The starting design is a 71-residue minibinder that lays two helices across the strands and neighboring loops of its target, a nuclear transport factor 2 family protein from Actinomycetota.

Target sequence: MTEEHPNAALVRRLFAAFGRDPKVIAAALSRDVVWRVPGNTAMSGEYRGPLDVVAFLRRTGTETEGTYRSSLHTVLADDDWAVAIYRAMGTRNGIDLDVDQALVMRISDGRITEVTAVPLDSSFDAFWA

Starting design: DEEDEEEEAEEMDEAYRLVFRILRRFLKRALRSGASNSYIQKIRKLIQIFMKGYKKFLKEFEEEEEEEEEQ

This is the structural model for those sequences.
């Protein structure tokens, strides 16, 4: 018996698919999804549509030579929104990252329609510079 | 350029404002429904985490403005 909102379960499935199963990632996203990474880094910008989002997520792996990990810590959700806190770890250009990071997600009809990345520590931007 | 930096700073501020609105919505609903103290405390801790991150963002933006004024 699950007490968790279905949208929280969706987000857990999304995080479990990172670095493993791009089809599961794409299936979690609406066709018109927008994934926003604010800031002024190499990874900052808007990624539109599931293919662009999957390519962006794959780039986090290639930029870190396969060391980048996102470990989901906490998720809260209702019918329309989810907020996730996760531990972001990796090594890039000799710089190590180990900080908390967040995503805010809008969800409609069981698919994610908007994602906004929310840095919680300035080390995140320095890592992706 | 400076125009791109201002737009990105606004996007960061909007991102934090969005998460606070959503977390406060979650908290109000939890309080109205009589959710467990542990669930309510989880939401309150998340708000504190985001507030700490937002204060760091504001401090960094303030420092950037000071550097520009000195030049």
């Amino acid at each position: 018996m699950t007490e968790e909102h279905p949208n929280a379960a969706l987000v857990r499935r999304l995080f479990a698919a990172f670095g493993r199963d791009p089809k599961v990632i794409a299936a979690a996203l609406s066709r018109d999804v927008v994934w926003r990474v604010p800031g002024n880094t190499a990874m900052s910008g808007e990624y539109r549509g599931p293919l662009d989002v999957v390519a962006f997520l794959r780039r986090t792996g290639t930029e870190t030579e396969g060391t980048y990990r996102s470990s989901l810590h906490t998720v809260l959700a209702d019918d329309d929104w989810a907020v996730a806190i996760y531990r972001a770890m990796g090594t890039r250009n000799g710089i190590d990252l180990d900080v908390d990071q967040a995503l805010v997600m809008r969800i409609s009809d069981g698919r994610i329609t908007e994602v906004t990345a929310v840095p919680l520590d300035s080390s995140f931007d320095a890592f992706w510079a | 350029d400076e125009e791109d930096e201002e737009e990105e700073a606004e996007e960061m501020d909007e991102a934090y404002r969005l998460v606070f609105r959503i977390l406060r919505r979650f908290l109000k609903r939890a309080l109205r429904s009589g959710a467990s103290n542990s669930y309510i405390q989880k939401i309150r801790k998340l708000i504190q985490i985001f507030m700490k991150g937002y204060k760091k963002f504001l401090k960094e933006f303030e420092e950037e403005e000071e550097e520009e004024e000195e030049q």

All structures and binding effects described here are computed by a model, not measured.

On binder helix 1, L18, V19, I22, L23 and F26 cover a hydrophobic patch formed by target W81, V83 and V104. To one side, binder M12 and Y16 meet target P38, V118 and P119. To the other, binder R25 and R29 face an acidic target loop carrying D78 and D80. Helix 2 sets Y39, K42 and L46 against target L76, and F50 among target V83, I85, A102, V118 and L120. Each variant is compared with its parent, the best design up to that point.

The first variant is R25F, at a helix 1 arginine that forms salt bridges with target D78 and D80. The modelled interface deteriorates sharply, and the substitution is dropped. F25 only grazes D78, while binder M12 and I49 lose their contacts with target P38 and L120, and binder K42 comes near the like-charged target R12. A bulky nonpolar ring probably suits the acidic loop poorly and may disturb how both helices sit.

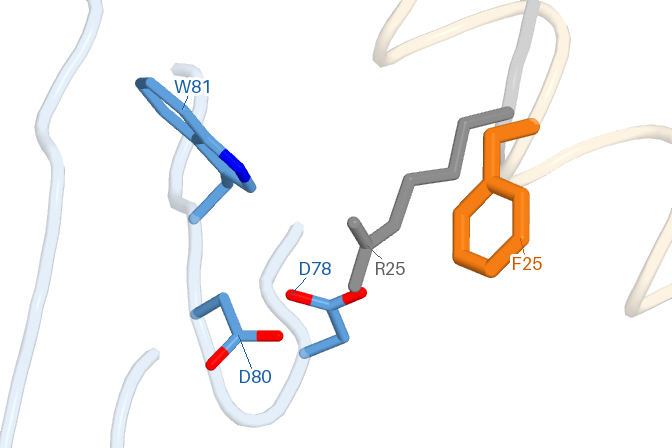
R25F beside target D78, D80 and W81, with the old side chain in gray, the new one in orange and target residues in blue. Here and below, any dashes link polar atoms that lie close in one sampled model; the description keeps to bonds found in a majority of the models.

I22V removes one carbon from a helix 1 side chain that rests on target W81 and V83. The modelled interface improves, and this variant becomes the parent. V22 touches the same two residues, so the contacts do not explain the gain. Possibly the smaller side chain lets the helix settle more comfortably on the strands.

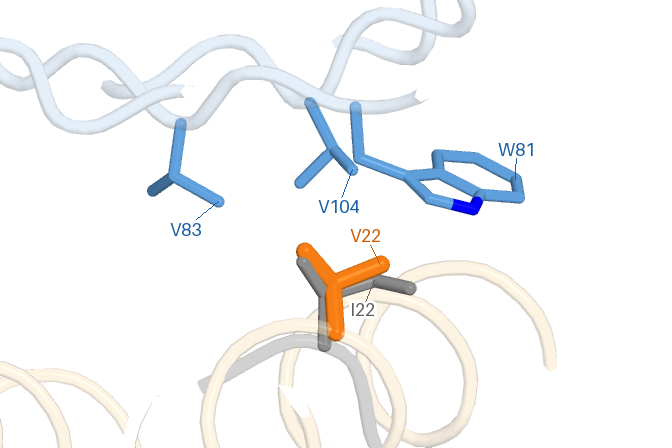
I22V with target W81, V83 and V104.

One turn earlier, L18M alters a leucine lying against target W81 and V104. The modelled interface is essentially unchanged, so L18 stays. Methionine keeps both partners, suggesting that a flexible hydrophobic chain covers this spot about as well as a branched one.

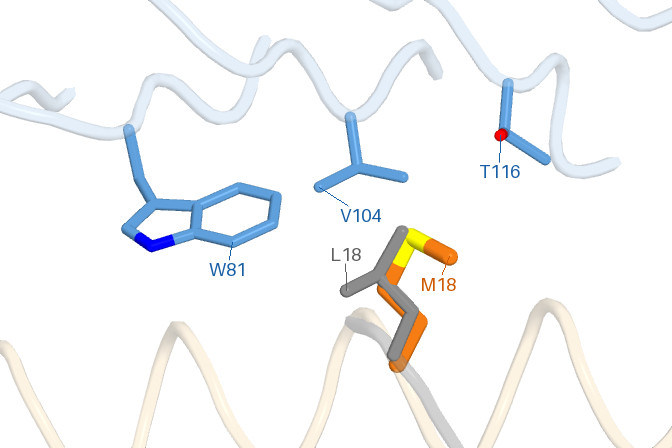
L18M next to target W81, V104 and T116.

E2T falls near the binder's N terminus, where the glutamate has no lasting contact with the target. It makes no appreciable difference to the modelled interface and is not retained. Threonine also stays clear of the target, which is probably why removing the charge matters so little.

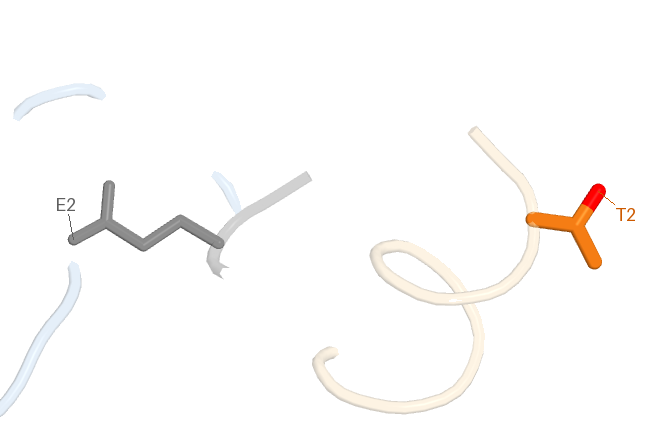
E2T, with the old binder laid onto the new pose and no target residue near enough to draw.

E11D shortens an acidic side chain on helix 1 that brushes target P38. The modelled interface holds level, and the parent keeps E11. Aspartate makes fuller contact with P38, but a charged group beside a proline ring presumably has little to contribute.

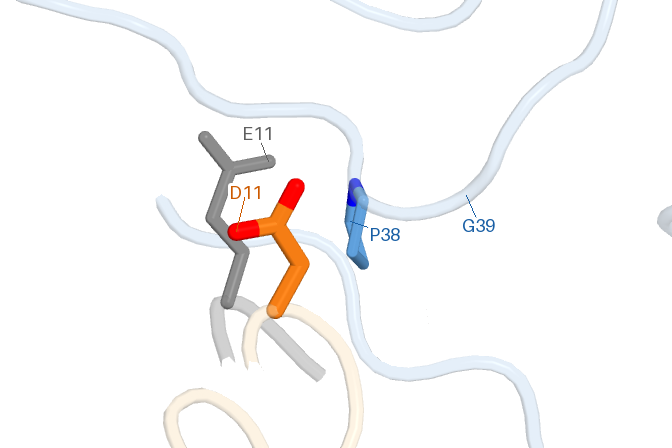
E11D near target P38 and G39.

The next variant pairs E2D with I49V. Binder E2 is away from the target, whereas I49 on helix 2 leans on target I85 and L120. With both in place the modelled interface is much as before, and neither is carried forward. D2 remains out of contact, and the shorter V49 only just reaches I85 and L120. The packing supplied by I49 therefore seems to be a minor part of the interface.

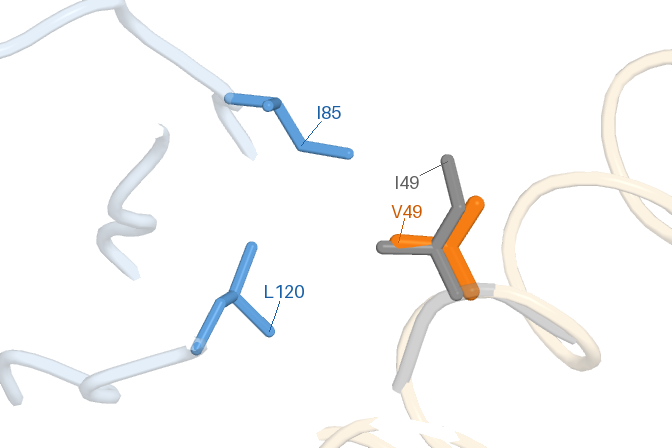
I49V with target I85 and L120.

R29K exchanges one basic residue for another where helix 1 forms a salt bridge with target D78. No clear change in the modelled interface follows, and R29 is kept. Lysine makes the same bridge, so a positive charge on a long side chain appears to be enough for this pairing.

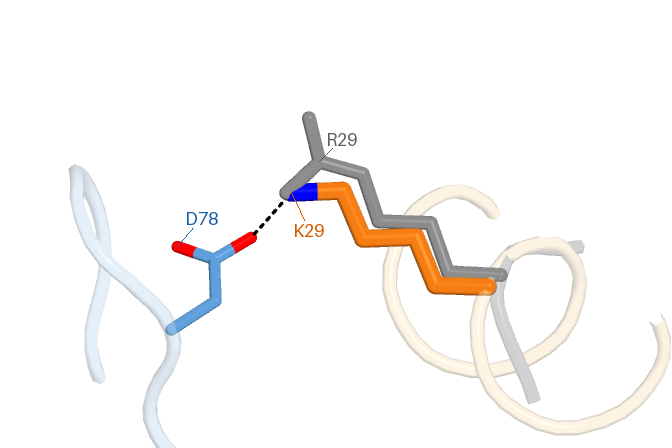
R29K opposite target D78.

E2K reverses the charge of the binder glutamate that sits apart from the target. The modelled interface neither improves nor deteriorates, leaving the parent in place. K2 finds no steady partner. With threonine, aspartate and lysine all behaving like glutamate, this position looks to be outside the binding surface.

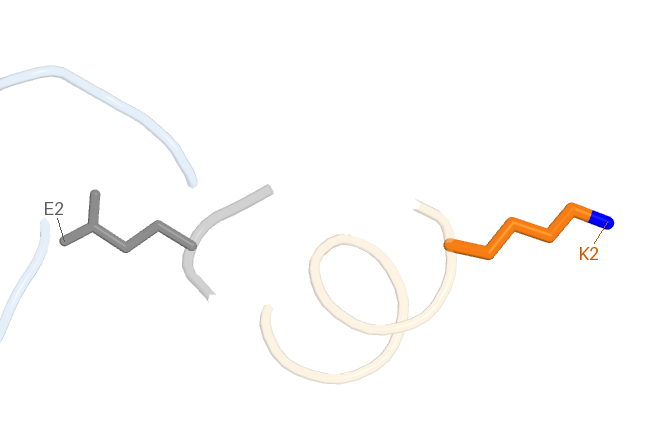
E2K, with the old binder superimposed on the new pose and no target residue within drawing range.

A15Y and K56Q come together. On helix 1, A15 lightly touches target P38, T116, A117 and V118; on helix 2, K56 forms a salt bridge with target D121. The modelled interface comes out about even, and the pair is set aside. Y15 lies against P38 and T116, and binder E11 gains contact with P38 and a hydrogen bond to the backbone of target G39. Q56 gives up the bridge and merely skims target L120. A gain in packing may offset a loss in charge pairing, or both effects may be small.

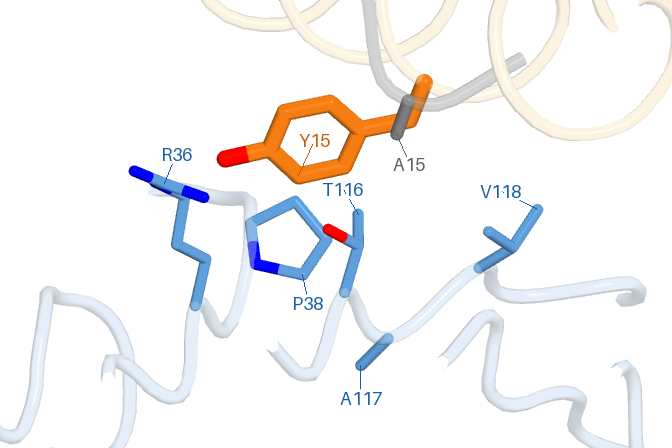
A15Y among target R36, P38, T116, A117 and V118.

R25V replaces the binder arginine that bridges to target D78 and D80 and, in this parent, also rests on target W81. There is little change in the modelled interface, and the parent stands. V25 has no steady target contact, but binder R29 picks up a bridge to D80 and may partly compensate. Since the R25 bridges can go without a clear cost, the earlier result with phenylalanine more likely reflects the ring itself, although that variant has a different parent.

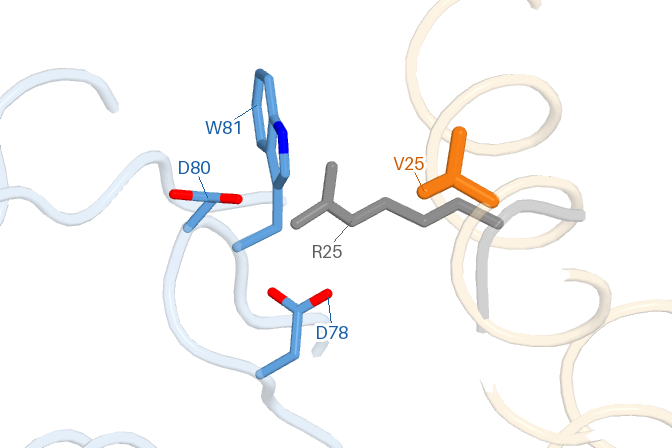
R25V beside target D78, D80 and W81.

Y16N changes a helix 1 tyrosine that covers target V118 and hydrogen bonds to the backbone of target P119. Here the modelled interface deteriorates, so Y16 remains. N16 loses the hydrogen bond and hardly reaches V118. Binder V19 also trades target V83 for V118, and the bridge from binder K56 to target D121 disappears. Asparagine can donate a hydrogen bond, but it is probably too short to make this one, and it has no ring to bury against the valine.

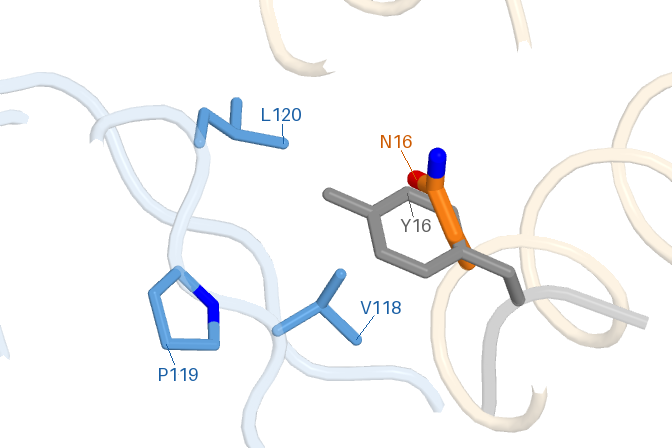
Y16N with target V118, P119 and L120.

F26M replaces a helix 1 ring that spreads over target L76, A77, D78, W81 and V83. This improves the modelled interface, and M26 joins V22 in the parent. Methionine has a narrower footprint, on L76 and A77. Elsewhere, binder E11 gains a hydrogen bond to the backbone of target G39, binder L18 reaches target T116, and binder R29 bridges to target D80. A slimmer, more flexible side chain may let the helix seat better along its length, even as the residue itself touches less.

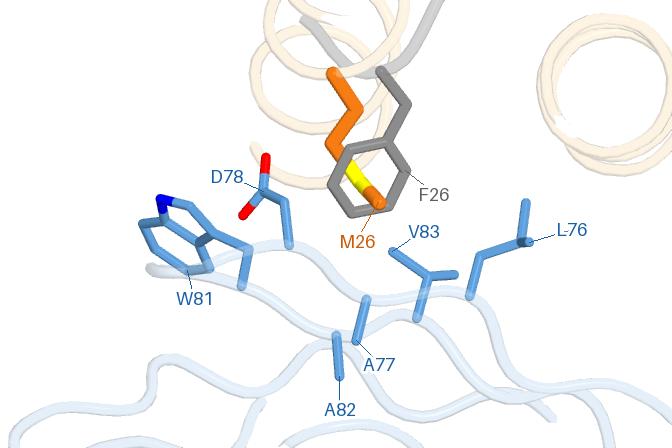
F26M against target L76, A77, D78, W81, A82 and V83.

Y16R and V22L are combined on helix 1. Y16 holds target V118 and the P119 backbone, while V22 now sits against target W81 and V104. The modelled interface deteriorates severely, and both are discarded. The binder shifts its pose, and R16 makes only glancing contact with target V118 and L120, without the hydrogen bond. L22 touches W81, V83 and V104, but binder L18 and V19 come away from W81 and V104 respectively. A charge over a nonpolar surface, extra bulk at position 22, or both could be responsible.

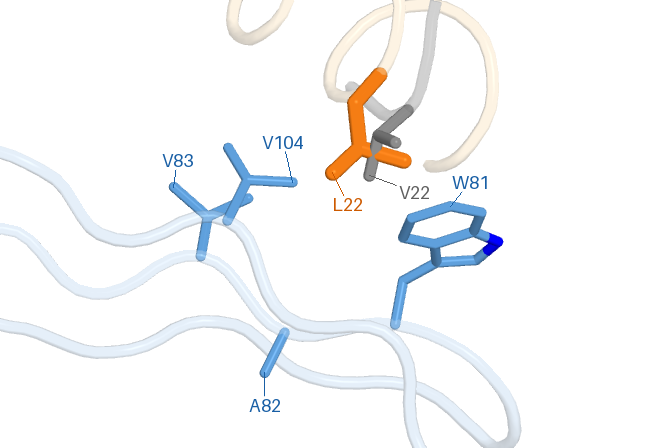
V22L, from the variant also carrying Y16R, with target W81, A82, V83 and V104.

V22L is then made alone, enlarging the valine that contacts target W81 and V104. Again the modelled interface deteriorates by a wide margin, and V22 is retained. L22 keeps only W81. Binder L23 leaves target V83, binder R25 loses its bridge to target D80, and binder Y39 loses a hydrogen bond to the backbone of target A77. Leucine is thus damaging enough by itself that the preceding variant says little about R16. The order of valine, then isoleucine, then leucine suggests a tight site that prefers a small side chain branched close to the backbone.

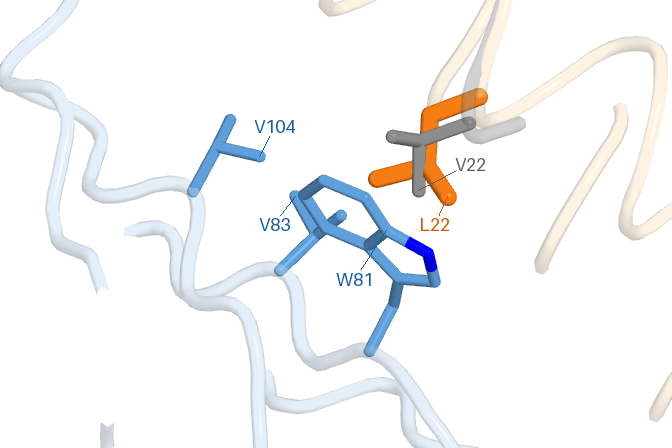
V22L as a single substitution, with target W81, V83 and V104.

D4G accompanies Y39H. Binder D4 is in faint contact with target N40, and Y39 on helix 2 rests on target L76 while hydrogen bonding to the A77 backbone. The modelled interface stays about where it is, and neither substitution is adopted. G4 makes no steady contact, and H39 only grazes L76. Binder M26 gains target W81, and binder L46 trades target V83 for T74. These adjustments may absorb the loss, or the tyrosine may contribute little to begin with.

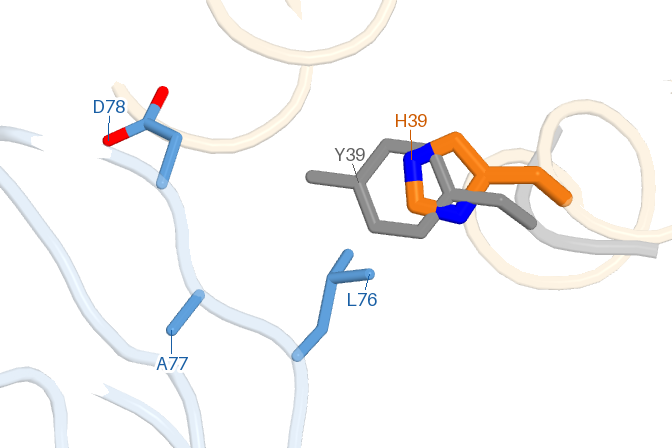
Y39H near target L76, A77 and D78.

E8N removes the charge from a helix 1 residue that lies on target G39, close to the similarly acidic target D125. The result is a comparable modelled interface, so the parent is unchanged. N8 keeps the G39 contact, adds a hydrogen bond to its backbone and ends the like-charge pairing. That looks favorable, but polar interactions at the rim compete with water and may be worth little.

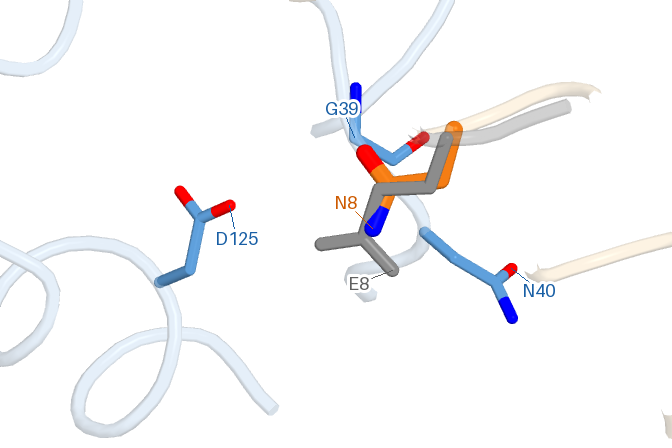
E8N with target G39, N40 and D125.

E11N and R25N put two asparagines on helix 1. E11 touches target P38 and hydrogen bonds to the G39 backbone, and R25 bridges to target D78 and D80. The modelled interface shows no real movement, and the pair is not kept. N11 reproduces both interactions of the glutamate, whereas N25 loses touch with the target. As with R25V, the bridges from position 25 appear dispensable, perhaps because binder R29 still faces the acidic loop.

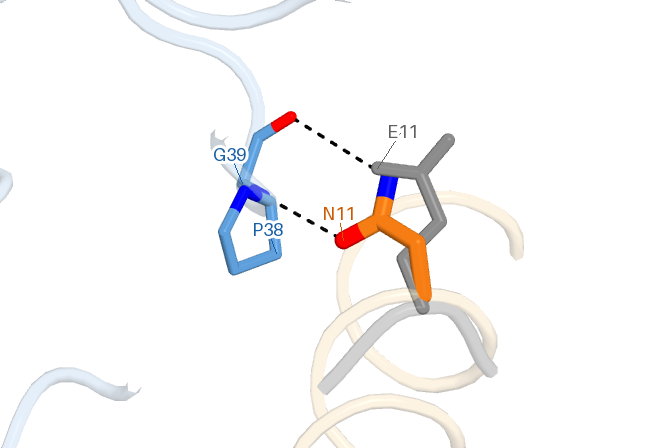
E11N beside target P38 and G39.

A15I and L18F enlarge two neighbors on the face of helix 1. A15 has only slight contact with target P38, T116, A117 and V118, while L18 lies on target W81, V104 and T116. Together they improve the modelled interface, and both enter the parent. I15 sits against P38 and V118, and F18 presents an aromatic ring to the partners leucine had. Binder M26 gains target W81, although binder L23 loses target V83 and binder R25 loses its D80 bridge. Fuller hydrophobic coverage is the likely reason, but neither substitution is tested alone, so the credit cannot be divided.

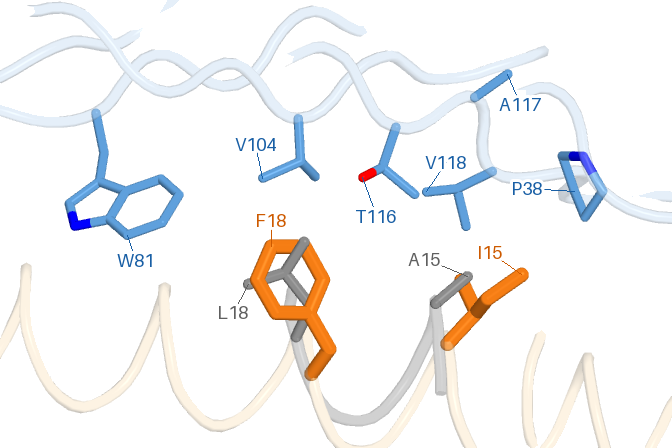
A15I and L18F among target P38, W81, V104, T116, A117 and V118.

I49K places a charge on helix 2 where isoleucine contacts target I85. The modelled interface is on a par with the parent's, and I49 stays. K49 still lies along I85, presumably through its aliphatic stem, and adds a salt bridge to target D100. The bridge may only repay the cost of partly burying a charge. Together with I49V, this points to a tolerant position at the edge of the interface.

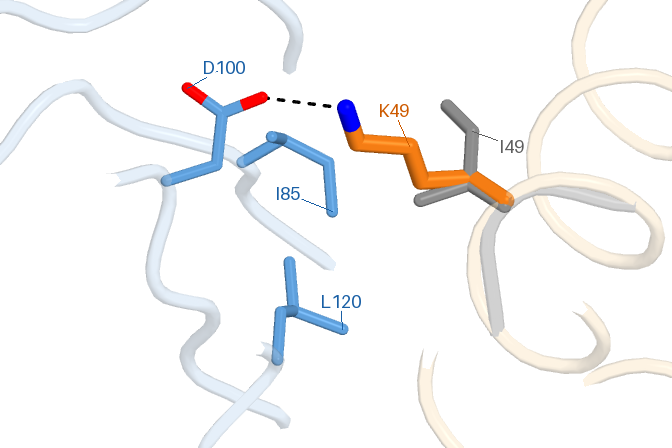
I49K with target I85, D100 and L120.

The best design overall carries A15I, L18F, I22V and F26M, all on helix 1, and its modelled interface is greatly improved over the start and confidently predicted.

Final design: DEEDEEEEAEEMDEIYRFVFRVLRRMLKRALRSGASNSYIQKIRKLIQIFMKGYKKFLKEFEEEEEEEEEQ

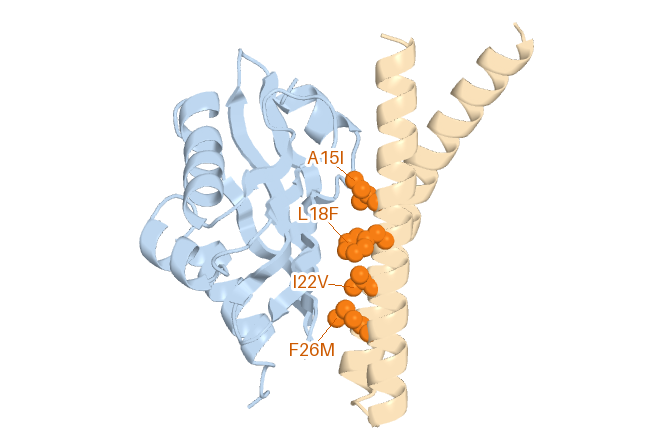
The whole final complex, with the target in pale blue, the binder in pale orange and the side chains that differ from the start as orange spheres.

Against this target, the predictions favor a hydrophobic helical face with each side chain sized to its place. That means a small valine at binder position 22 against target W81 and V104, a flexible methionine at 26 beside target A77 and W81, and the larger pair I15 and F18 spanning target P38, V118, T116, V104 and W81. Binder position 16 favors tyrosine, which both covers target V118 and reaches the P119 backbone. Binder V19, L46 and F50 complete the nonpolar core in the model, though no variant tests them.

Around that core the predictions are more permissive. Either arginine or lysine at binder position 29 pairs with target D78, and the changes tried at binder positions 2, 4, 8, 11, 39, 49 and 56, several only in pairs, have little net effect even when they add a hydrogen bond or salt bridge. What the predictions disfavor is leucine at 22, a short polar residue such as asparagine in place of Y16, and phenylalanine at 25 beside the target's acidic loop.